Editing a nanobody against a bacterial RelE/StbE toxin

The target is a bacterial RelE/StbE replicon stabilization toxin, or possibly one domain of it: MTWTVEWDDRARRELRQLDQQVQRDVLKYFSGRIATGKDPRSFGKPLQHELQGLWRYRIGNYRAICHIDNDHLVVLVVAIGHRRQVYQ

The starting binder is a nanobody: QVQLVETGGGLVQPGGSLRLSCTASGFTFSDNAMTWYRQAPGKQRELVAVILSTSGRTNYTDSVRGRFTISRDNTKNMVYLQMNSLKPEDTAVYYCNVVDGGSWGQGTQVTVSS

Predicted structure:
């Protein structure tokens, strides 16, 4: 069985708001690394606190927040956005 | 501000049922996946169930699969957790949340005891 990727409404809209090259990079990241390859947990980090049980994937300066359905081999992308940067 | 209010907890015997409700405000409810978490005494908070906004796809932690059902009503900004065949191991404070919510509600206590 091969892993697949599903995009929830928020994540789909957030993806469409990114620059076209970033959209391609994110889709290539998932298609090449998560959707067709090894266990997606090997390429992500588990989250803590209010997001415990979810996973983070870093694509350049962007982060995707996912739920992993191990029974159906589906990575469910629930949010994506630019990493927050704290200066000042 | 994201606000989450959980209700419906109580004391129930093993094998019994409860239905939890969560009222959510401060964000666009219909766009967001919603989750239920629980925290038993002395343990870390754990994910119980998730429901997506688009497909309505649900997923559950293994220990509750087949016994718990998450659902939502976007017209009321509510998410529910129907809990059947309750076991003592389900005893916990239950919380709902949303990605990037920033805070937790007070939770609702579920106690399963004979």
């Amino acid at each position: 069985m091969t892993w697949t990727v599903e995009w929830d409404d928020r994540a789909r809209r957030e993806l469409r708001q990114l620059d076209q090259q970033v959209q391609r990079d994110v889709l290539k990241y998932f298609s090449g690394r998560i959707a067709t390859g090894k266990d997606p947990r090997s390429f992500g980090k588990p989250l803590q606190h209010e997001l415990q049980g979810l996973w983070r994937y870093r694509i350049g300066n962007y982060r995707a927040i996912c739920h992993i359905d191990n029974d159906h081999l589906v990575v469910l992308v629930v949010a994506i956005g630019h990493r927050r940067q704290v200066y000042q | 501000q994201v606000q989450l209010v959980e209700t419906g907890g109580g004391l129930v015997q093993p094998g019994g049922s409860l239905r939890l409700s969560c009222t959510a405000s401060g964000f666009t409810f219909s766009d967001n996946a919603m989750t239920w978490y629980r925290q038993a005494p002395g343990k870390q908070r754990e994910l119980v169930a998730v429901i997506l906004s688009t497909s309505g796809r649900t997923n559950y932690t293994d220990s509750v699969r087949g016994r718990f059902t998450i659902s939502r009503d976007n017209t009321k900004n509510m998410v529910y957790l129907q809990m059947n065949s309750l076991k003592p191991e389900d005893t916990a404070v239950y919380y709902c949340n949303v990605v990037d919510g920033g805070s937790w509600g007070q939770g609702t206590q579920v106690t399963v005891s004979s």

The site centers on target strands that carry Glu6, His67, Asp69, Leu76 and Val78. It also takes in the charged stretch from Asp8 to Arg13 and the loop around Glu50. The nanobody's first binding loop, CDR1, meets the charged stretch, CDR2 lies across the strands, and CDR3 reaches target Arg10 and Leu51. Residues are numbered sequentially along each chain, not by an antibody scheme. Every structure and every verdict on binding here comes from computation, not measurement.

The first design makes the edits V50L+L52D+V99Q. In the starting binder, Val50 rests on target His67, Leu52 lies against target Asp8 and Leu76, and Val99 touches target Leu51 while its backbone hydrogen-bonds to target Arg10. The combination is expected to reduce affinity, so the starting sequence is retained. No reliable bound structure emerges. A new carboxylate beside target Asp8 may be unfavorable, but the edits cannot be judged separately.

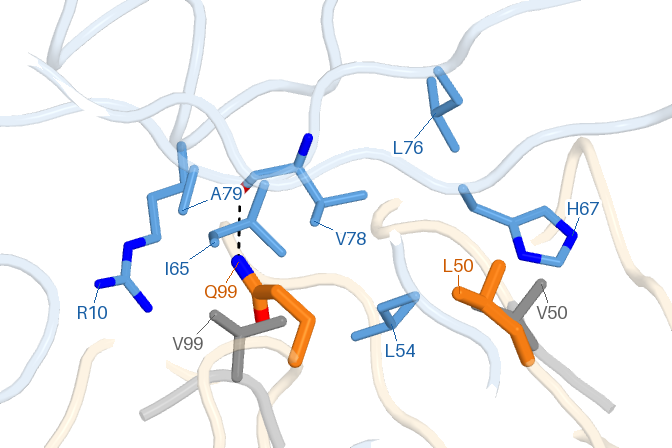
V99Q and V50L near target Arg10, His67 and Val78, with old side chains in gray, new ones in orange and target residues in blue. The close-ups each come from a single predicted structure, whose polar contacts are dashed; only those that persist from model to model count as bonds in the text.

D100G removes the CDR3 aspartate that forms a salt bridge with target Arg10. This edit is expected to enhance affinity, and the result becomes the best design so far. Gly100 only grazes target Glu50 and Tyr87, but hydrogen bonds appear from binder Gln44 to target Gln52 and from binder Asn97 to the backbone of target Glu50. A flexible, uncharged residue may let the binder settle against this target loop, repaying the lost bridge.

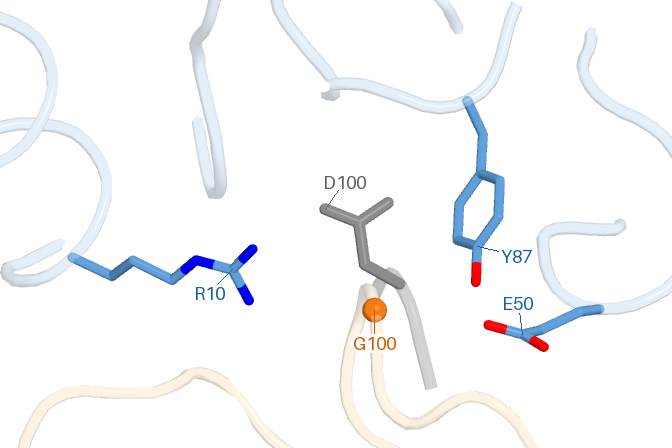
D100G beside target Arg10, Glu50 and Tyr87.

With D100G carried forward, the next design adds D31L+L52Y+R57H. Binder Asp31 and Arg57 form salt bridges with target Arg13 and Glu6, respectively, and Leu52 contacts target Glu6, Asp8 and Leu76. A large reduction in affinity is expected. Tyr52 hydrogen-bonds to target His67 and Leu31 lies against target Asp9 and Arg13, but His57 scarcely reaches target Glu6. The new contacts probably fail to make up for the lost charge pairs.

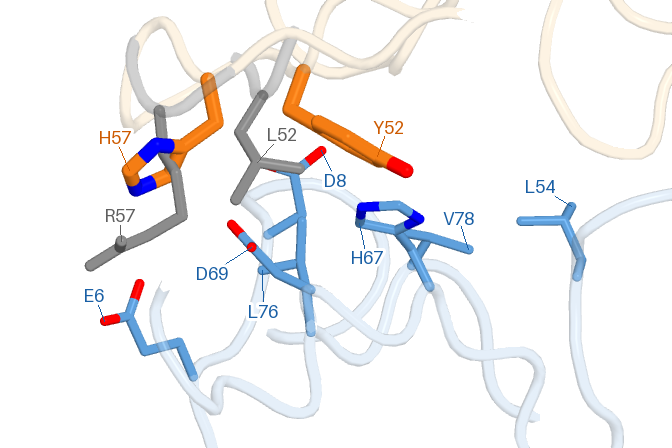
L52Y and R57H among target Glu6, His67, Leu76 and Val78.

In N32S+R57G+G100D, the edits replace Asn32, which hydrogen-bonds to target Arg10, Arg57, which lies on target Glu6 and Leu76, and the lightly engaged Gly100. Together they are expected to reduce affinity sharply. Ser32 makes only faint contact, and Gly57 makes none that lasts. Asp100 regains its bridge to target Arg10 but sits near the like charge of target Glu14. Undoing D100G likely explains part of the loss, and the shortened side chains may add to it.

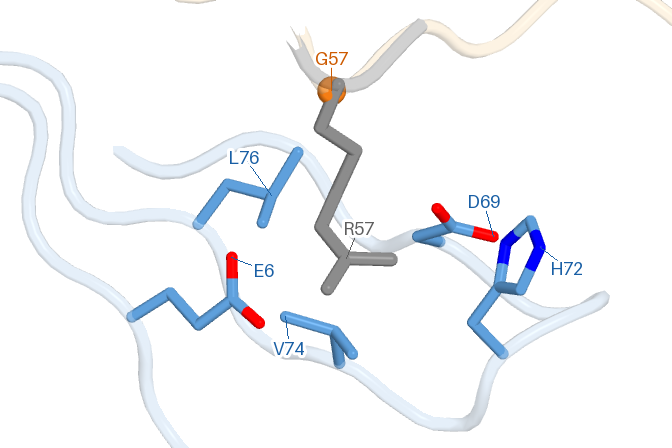
R57G opposite target Glu6, Asp69 and Leu76.

G100V puts a small branched side chain where glycine brushes target Glu50 and Tyr87. Predicted affinity is essentially unchanged, and glycine stays. Val100 nestles against target Arg10, Ile65, Ala79 and Tyr87, while binder Ser55 and Asn97 lose their hydrogen bonds to target Glu6 and Glu50. The gains and losses appear to cancel.

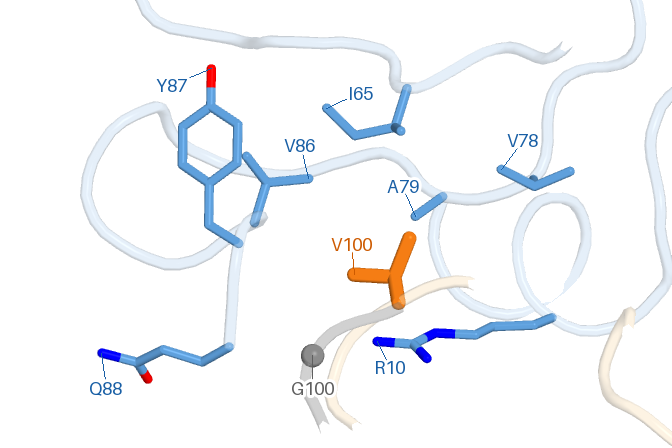
G100V with target Arg10, Ile65, Ala79 and Tyr87.

N32K+T35N+G100M changes Gly100 again, along with Asn32, a partner of target Arg10, and Thr35, which just reaches target His67. This design is expected to reduce affinity. Met100 finds hydrophobic company in target Leu51, Ile65 and Tyr87, but Lys32 brings a positive charge close to target Arg13, and binder Asp31 loses its backbone hydrogen bond to target Arg10. Disturbance of CDR1 may outweigh the added packing.

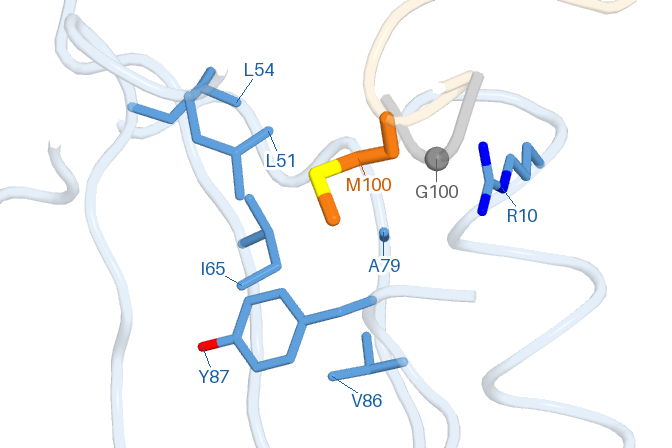
G100M near target Leu51, Ile65 and Tyr87.

A33S adds a hydroxyl to a CDR1 alanine that touches target Val78 and hydrogen-bonds through its backbone to target Asp8. The expected result is a steep fall in affinity. The complex cannot be modelled with confidence, so the cause is uncertain. With the neighboring binder residues as they are, the hydroxyl may lack room or a partner.

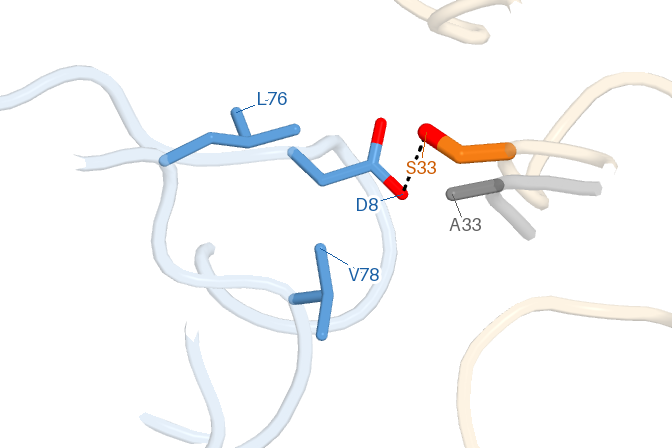
A33S beside target Asp8, Leu76 and Val78.

G102S gives a side chain to a CDR3 glycine that lightly touches target Glu50 and Tyr87. It is expected to reduce affinity greatly, and no dependable binding arrangement is found. Such faint contacts do not explain the loss. Glycine allows backbone angles that other residues resist, and the loop may need that freedom here.

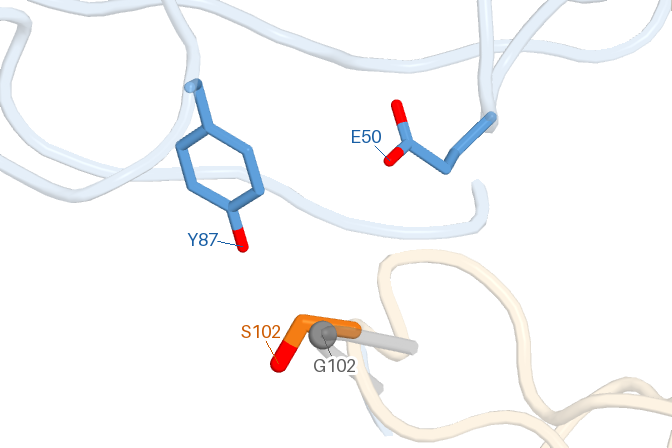
G102S near target Glu50 and Tyr87.

D31K+S53R+T54S alters the residues facing the target's charged stretch. Asp31 pairs with target Arg13, while Ser53 and Thr54 hydrogen-bond to target Asp8 and Asp9. Affinity is expected to drop markedly, and the binder has no trustworthy placement. Positive charges might seem suited to the target's aspartates, but Lys31 could repel target Arg13, and arginine may be too long to replace a closely bonded serine.

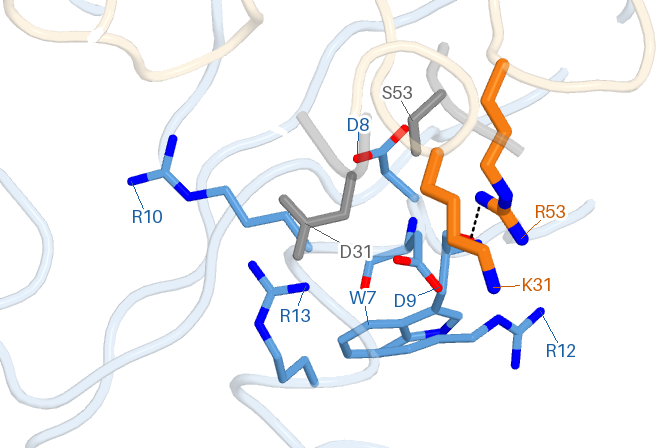
D31K and S53R along target Asp8, Asp9, Arg10 and Arg13.

The design L52N+R57Y+G102N replaces Leu52 and Arg57, both in contact with target Glu6 and Leu76, and Gly102 at the edge of the interface. It is expected to reduce affinity substantially. Tyr57 spreads over target His67, Val74 and Leu76 and hydrogen-bonds to target Asp69, whereas both new asparagines hardly engage. The missing salt bridge to target Glu6 and the loss of glycine at 102 are each plausible causes.

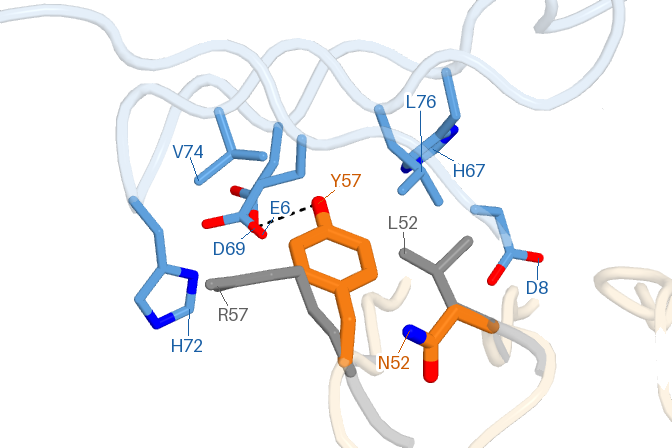
R57Y and L52N over target Glu6, His67, Asp69 and Leu76.

S30L+T35N+N59F edits Ser30 and Thr35, which skim target Asp9 and His67, respectively, and Asn59, which touches target Asp69 and hydrogen-bonds to the backbone of target Ile68. Much weaker binding is predicted. Phe59 covers target His67, Asp69 and Leu76, but its ring cannot supply the hydrogen bond, and Leu30 and Asn35 make no lasting contact. Binder Ala33 also loses its hold on target Asp8 and Val78, suggesting a shift in how the binder sits.

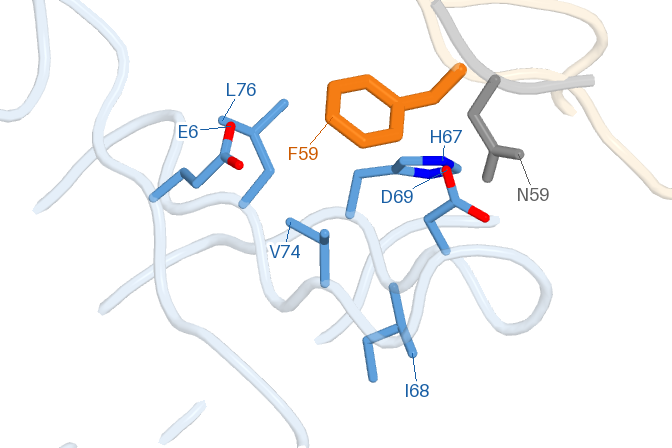
N59F with target His67, Ile68, Asp69 and Leu76.

D31T+T54S+G102S changes Asp31, paired with target Arg13, Thr54, bonded to target Asp8 and Asp9, and Gly102, near target Glu50. These edits are expected to reduce affinity by a wide margin. Thr31 offers target Arg13 a hydrogen bond in place of the salt bridge, Ser54 still bonds to target Asp8, and Ser102 has no steady partner. Since G102S is costly alone, it may account for much of this result.

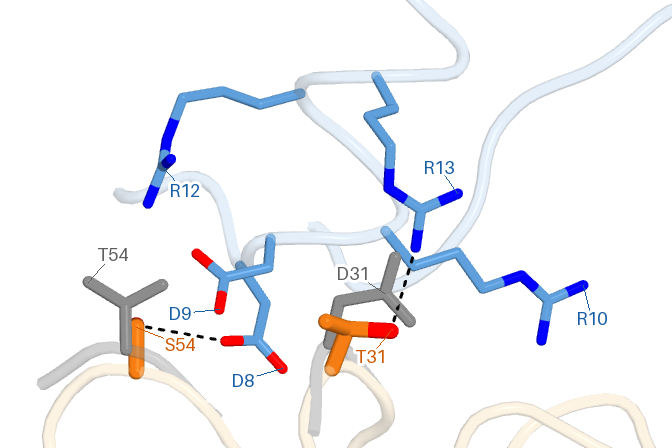
D31T and T54S beside target Asp8, Asp9 and Arg13.

L52P+S53Y+S55N falls entirely within CDR2, where Leu52 rests on target Leu76 and its neighbors, Ser53 bonds to target Asp8 and Asp9, and Ser55 bonds to target Glu6. The prediction is a severe loss of affinity, with no well-defined complex. Proline restricts the backbone and tyrosine adds bulk, so either could distort this closely fitted loop.

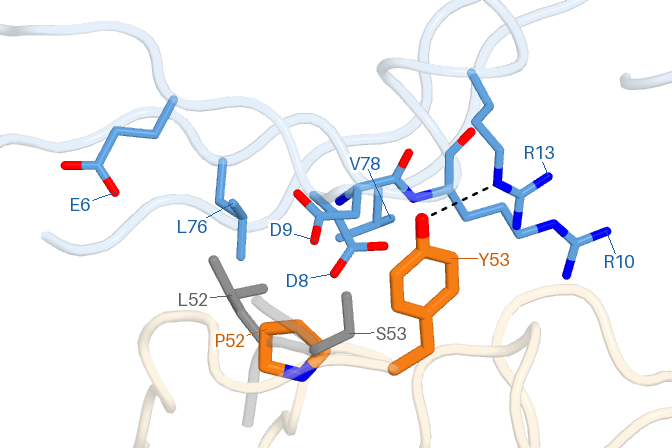
S53Y and L52P near target Glu6, Asp8, Asp9 and Leu76.

S53K+T54Y+R57V replaces the small hydroxyl residues that bond to target Asp8 and Asp9, together with the arginine paired with target Glu6. This set is expected to reduce affinity heavily. The new contacts cannot be assigned reliably, but the edits plausibly strip CDR2 of much of its polar grip on the acidic patch.

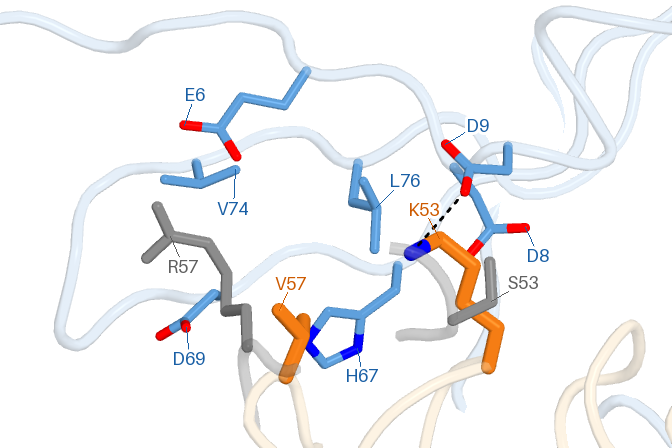
R57V and S53K opposite target Glu6, Asp8 and Asp9.

A33S+L52T+V99T places a small hydroxyl residue in each binding loop. Beforehand, Ala33 contacts target Asp8 and Val78, Leu52 contacts target Glu6, Asp8 and Leu76, and Val99 contacts target Arg10 and Leu51. The combination is expected to enhance affinity greatly, and all three edits join D100G in the best design so far. Ser33 hydrogen-bonds to target Asp8 through both side chain and backbone, Thr52 only brushes target Leu76, and Thr99 sits against target Leu54 and Val78. Binder Arg57 gains contact with target Asp69 and His72, although binder Asn32 loses its hydrogen bond to target Arg10.

A33S alone is predicted to be strongly unfavorable, so its effect appears to depend on its companions. Perhaps shrinking binder residue 52 makes room for the serine to reach target Asp8, but no design separates the contributions of L52T and V99T.

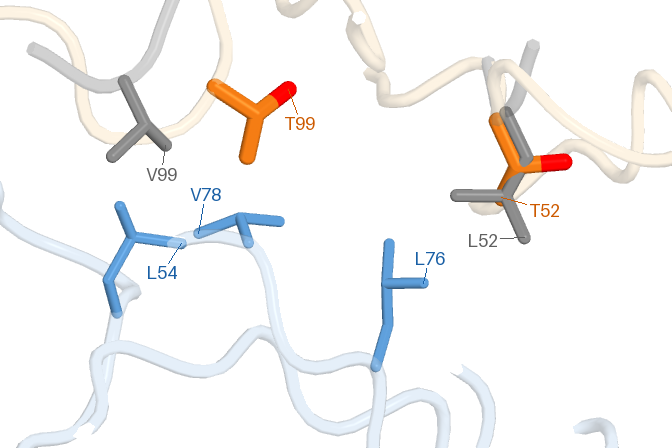
V99T and L52T near target Leu54, Leu76 and Val78, with the previous binder superimposed on the new pose.

On this new background, G101N replaces a CDR3 glycine that grazes target Leu51. Affinity is expected to stay about level, and the edit is not kept. Asn101 makes only light contact with target Glu50 and Leu51, and binder Trp104 loses a hydrogen bond to target Glu50. The position seems to have room for this side chain but little use for it.

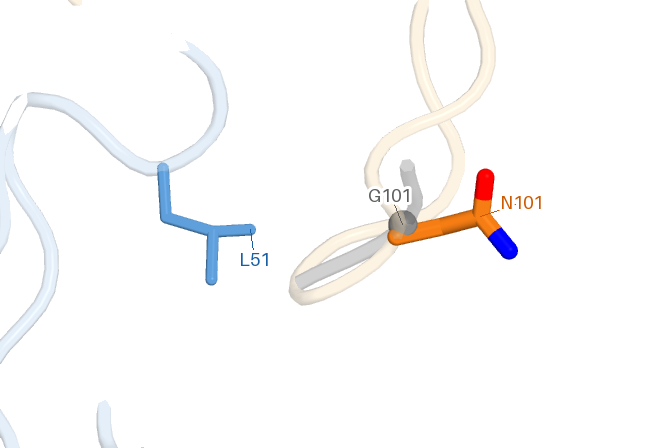
G101N beside target Leu51.

N59K replaces an asparagine that now lies against target His67 and hydrogen-bonds to target Asp69 and Asp71. This single edit is expected to reduce affinity sharply, and it leaves no credible model of the complex. Charge attraction would seem to favor lysine, so the result suggests that the short amide's size and bonding geometry matter more.

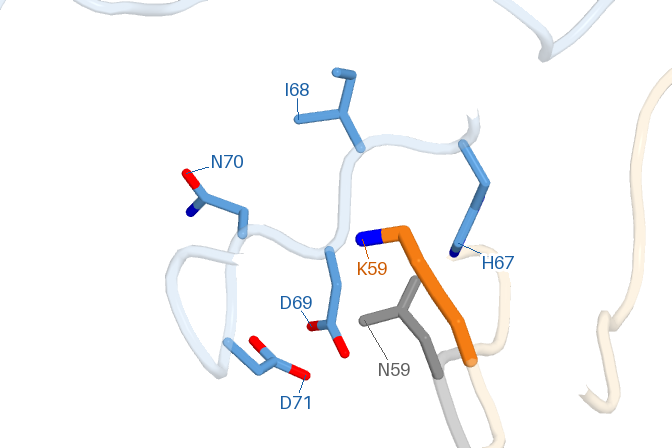
N59K along target His67, Asp69 and Asp71.

D31G+V50A+T52Q edits Asp31, which engages target Asp9, Arg10 and Arg13, Val50 on target His67, and Thr52 near target Leu76. Predicted affinity falls far below that of the best design so far. Ala50 still touches target His67, and binder Gln52 gains a hydrogen bond to target Asp69, but Gly31 keeps neither the salt bridge nor the backbone hydrogen bond. Losing that anchor is a likely cause, though the other edits may contribute.

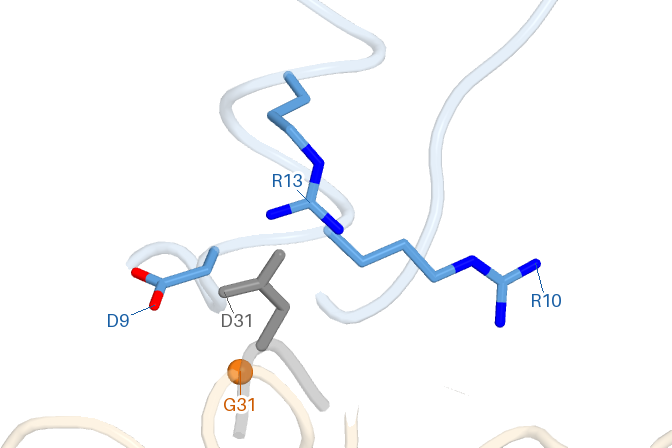
D31G facing target Asp9, Arg10 and Arg13.

G100L enlarges a glycine that now lightly touches target Leu51, Leu54 and Val78. The edit is expected to reduce affinity strongly. Leu100 presses against target Leu51 and Ile65, while binder Asp31, Asn32 and Tyr37 lose interactions with target Asp9, Arg10 and Gln52, respectively. Valine is tolerated in the earlier background, so the larger leucine, the altered surroundings or both may push the binder out of position.

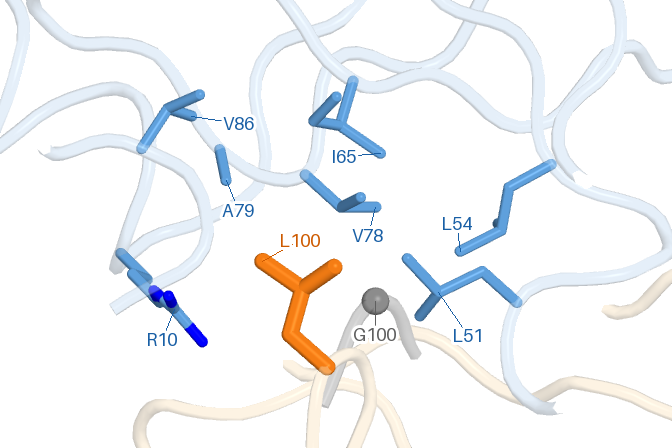
G100L among target Leu51, Leu54, Ile65 and Val78.

The best design overall is A33S+L52T+V99T+D100G, which is expected to bind far more tightly than the starting nanobody: QVQLVETGGGLVQPGGSLRLSCTASGFTFSDNSMTWYRQAPGKQRELVAVITSTSGRTNYTDSVRGRFTISRDNTKNMVYLQMNSLKPEDTAVYYCNVTGGGSWGQGTQVTVSS

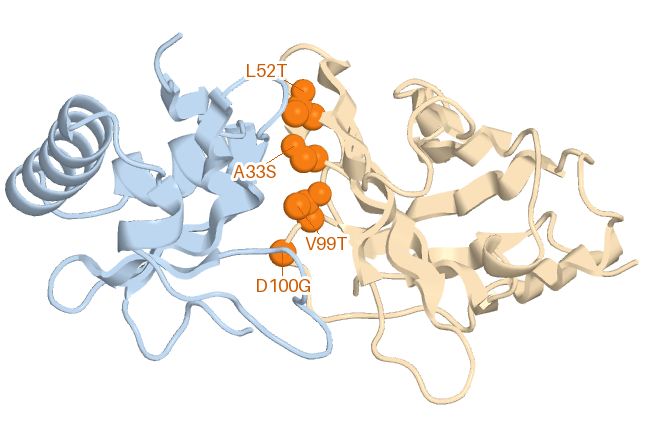
The whole final complex, with the target in pale blue, the binder in pale orange and the side chains that differ from the start as orange spheres.

Against this target, the predictions favor closely fitted polar contacts around a modest hydrophobic center. Binder Asp31 pairs with target Arg13, Ser33 and Ser53 offer small hydroxyls to target Asp8, Arg57 bridges target Glu6 and Asp69, and the short amide of Asn59 bonds to target Asp69 and Asp71. In the center, compact side chains suffice, with Val50 on target His67 and Thr99 on target Leu54 and Val78. Binder Ser33, Thr52 and Thr99 are favored as a set. The unedited framework completes the interface, with Tyr37, Leu47 and Trp104 on the target's Glu50 loop and Arg65 paired with target Asp71.

The predictions also favor keeping glycine at binder positions 100 and 102, although valine at 100 is neutral in one background. They argue against introducing Ser33 alone, placing lysine at 59, or making combinations that remove Asp31 or Arg57 or crowd position 53. Larger hydrophobic side chains often add local contacts here, yet none of the designs that introduce them improves predicted affinity.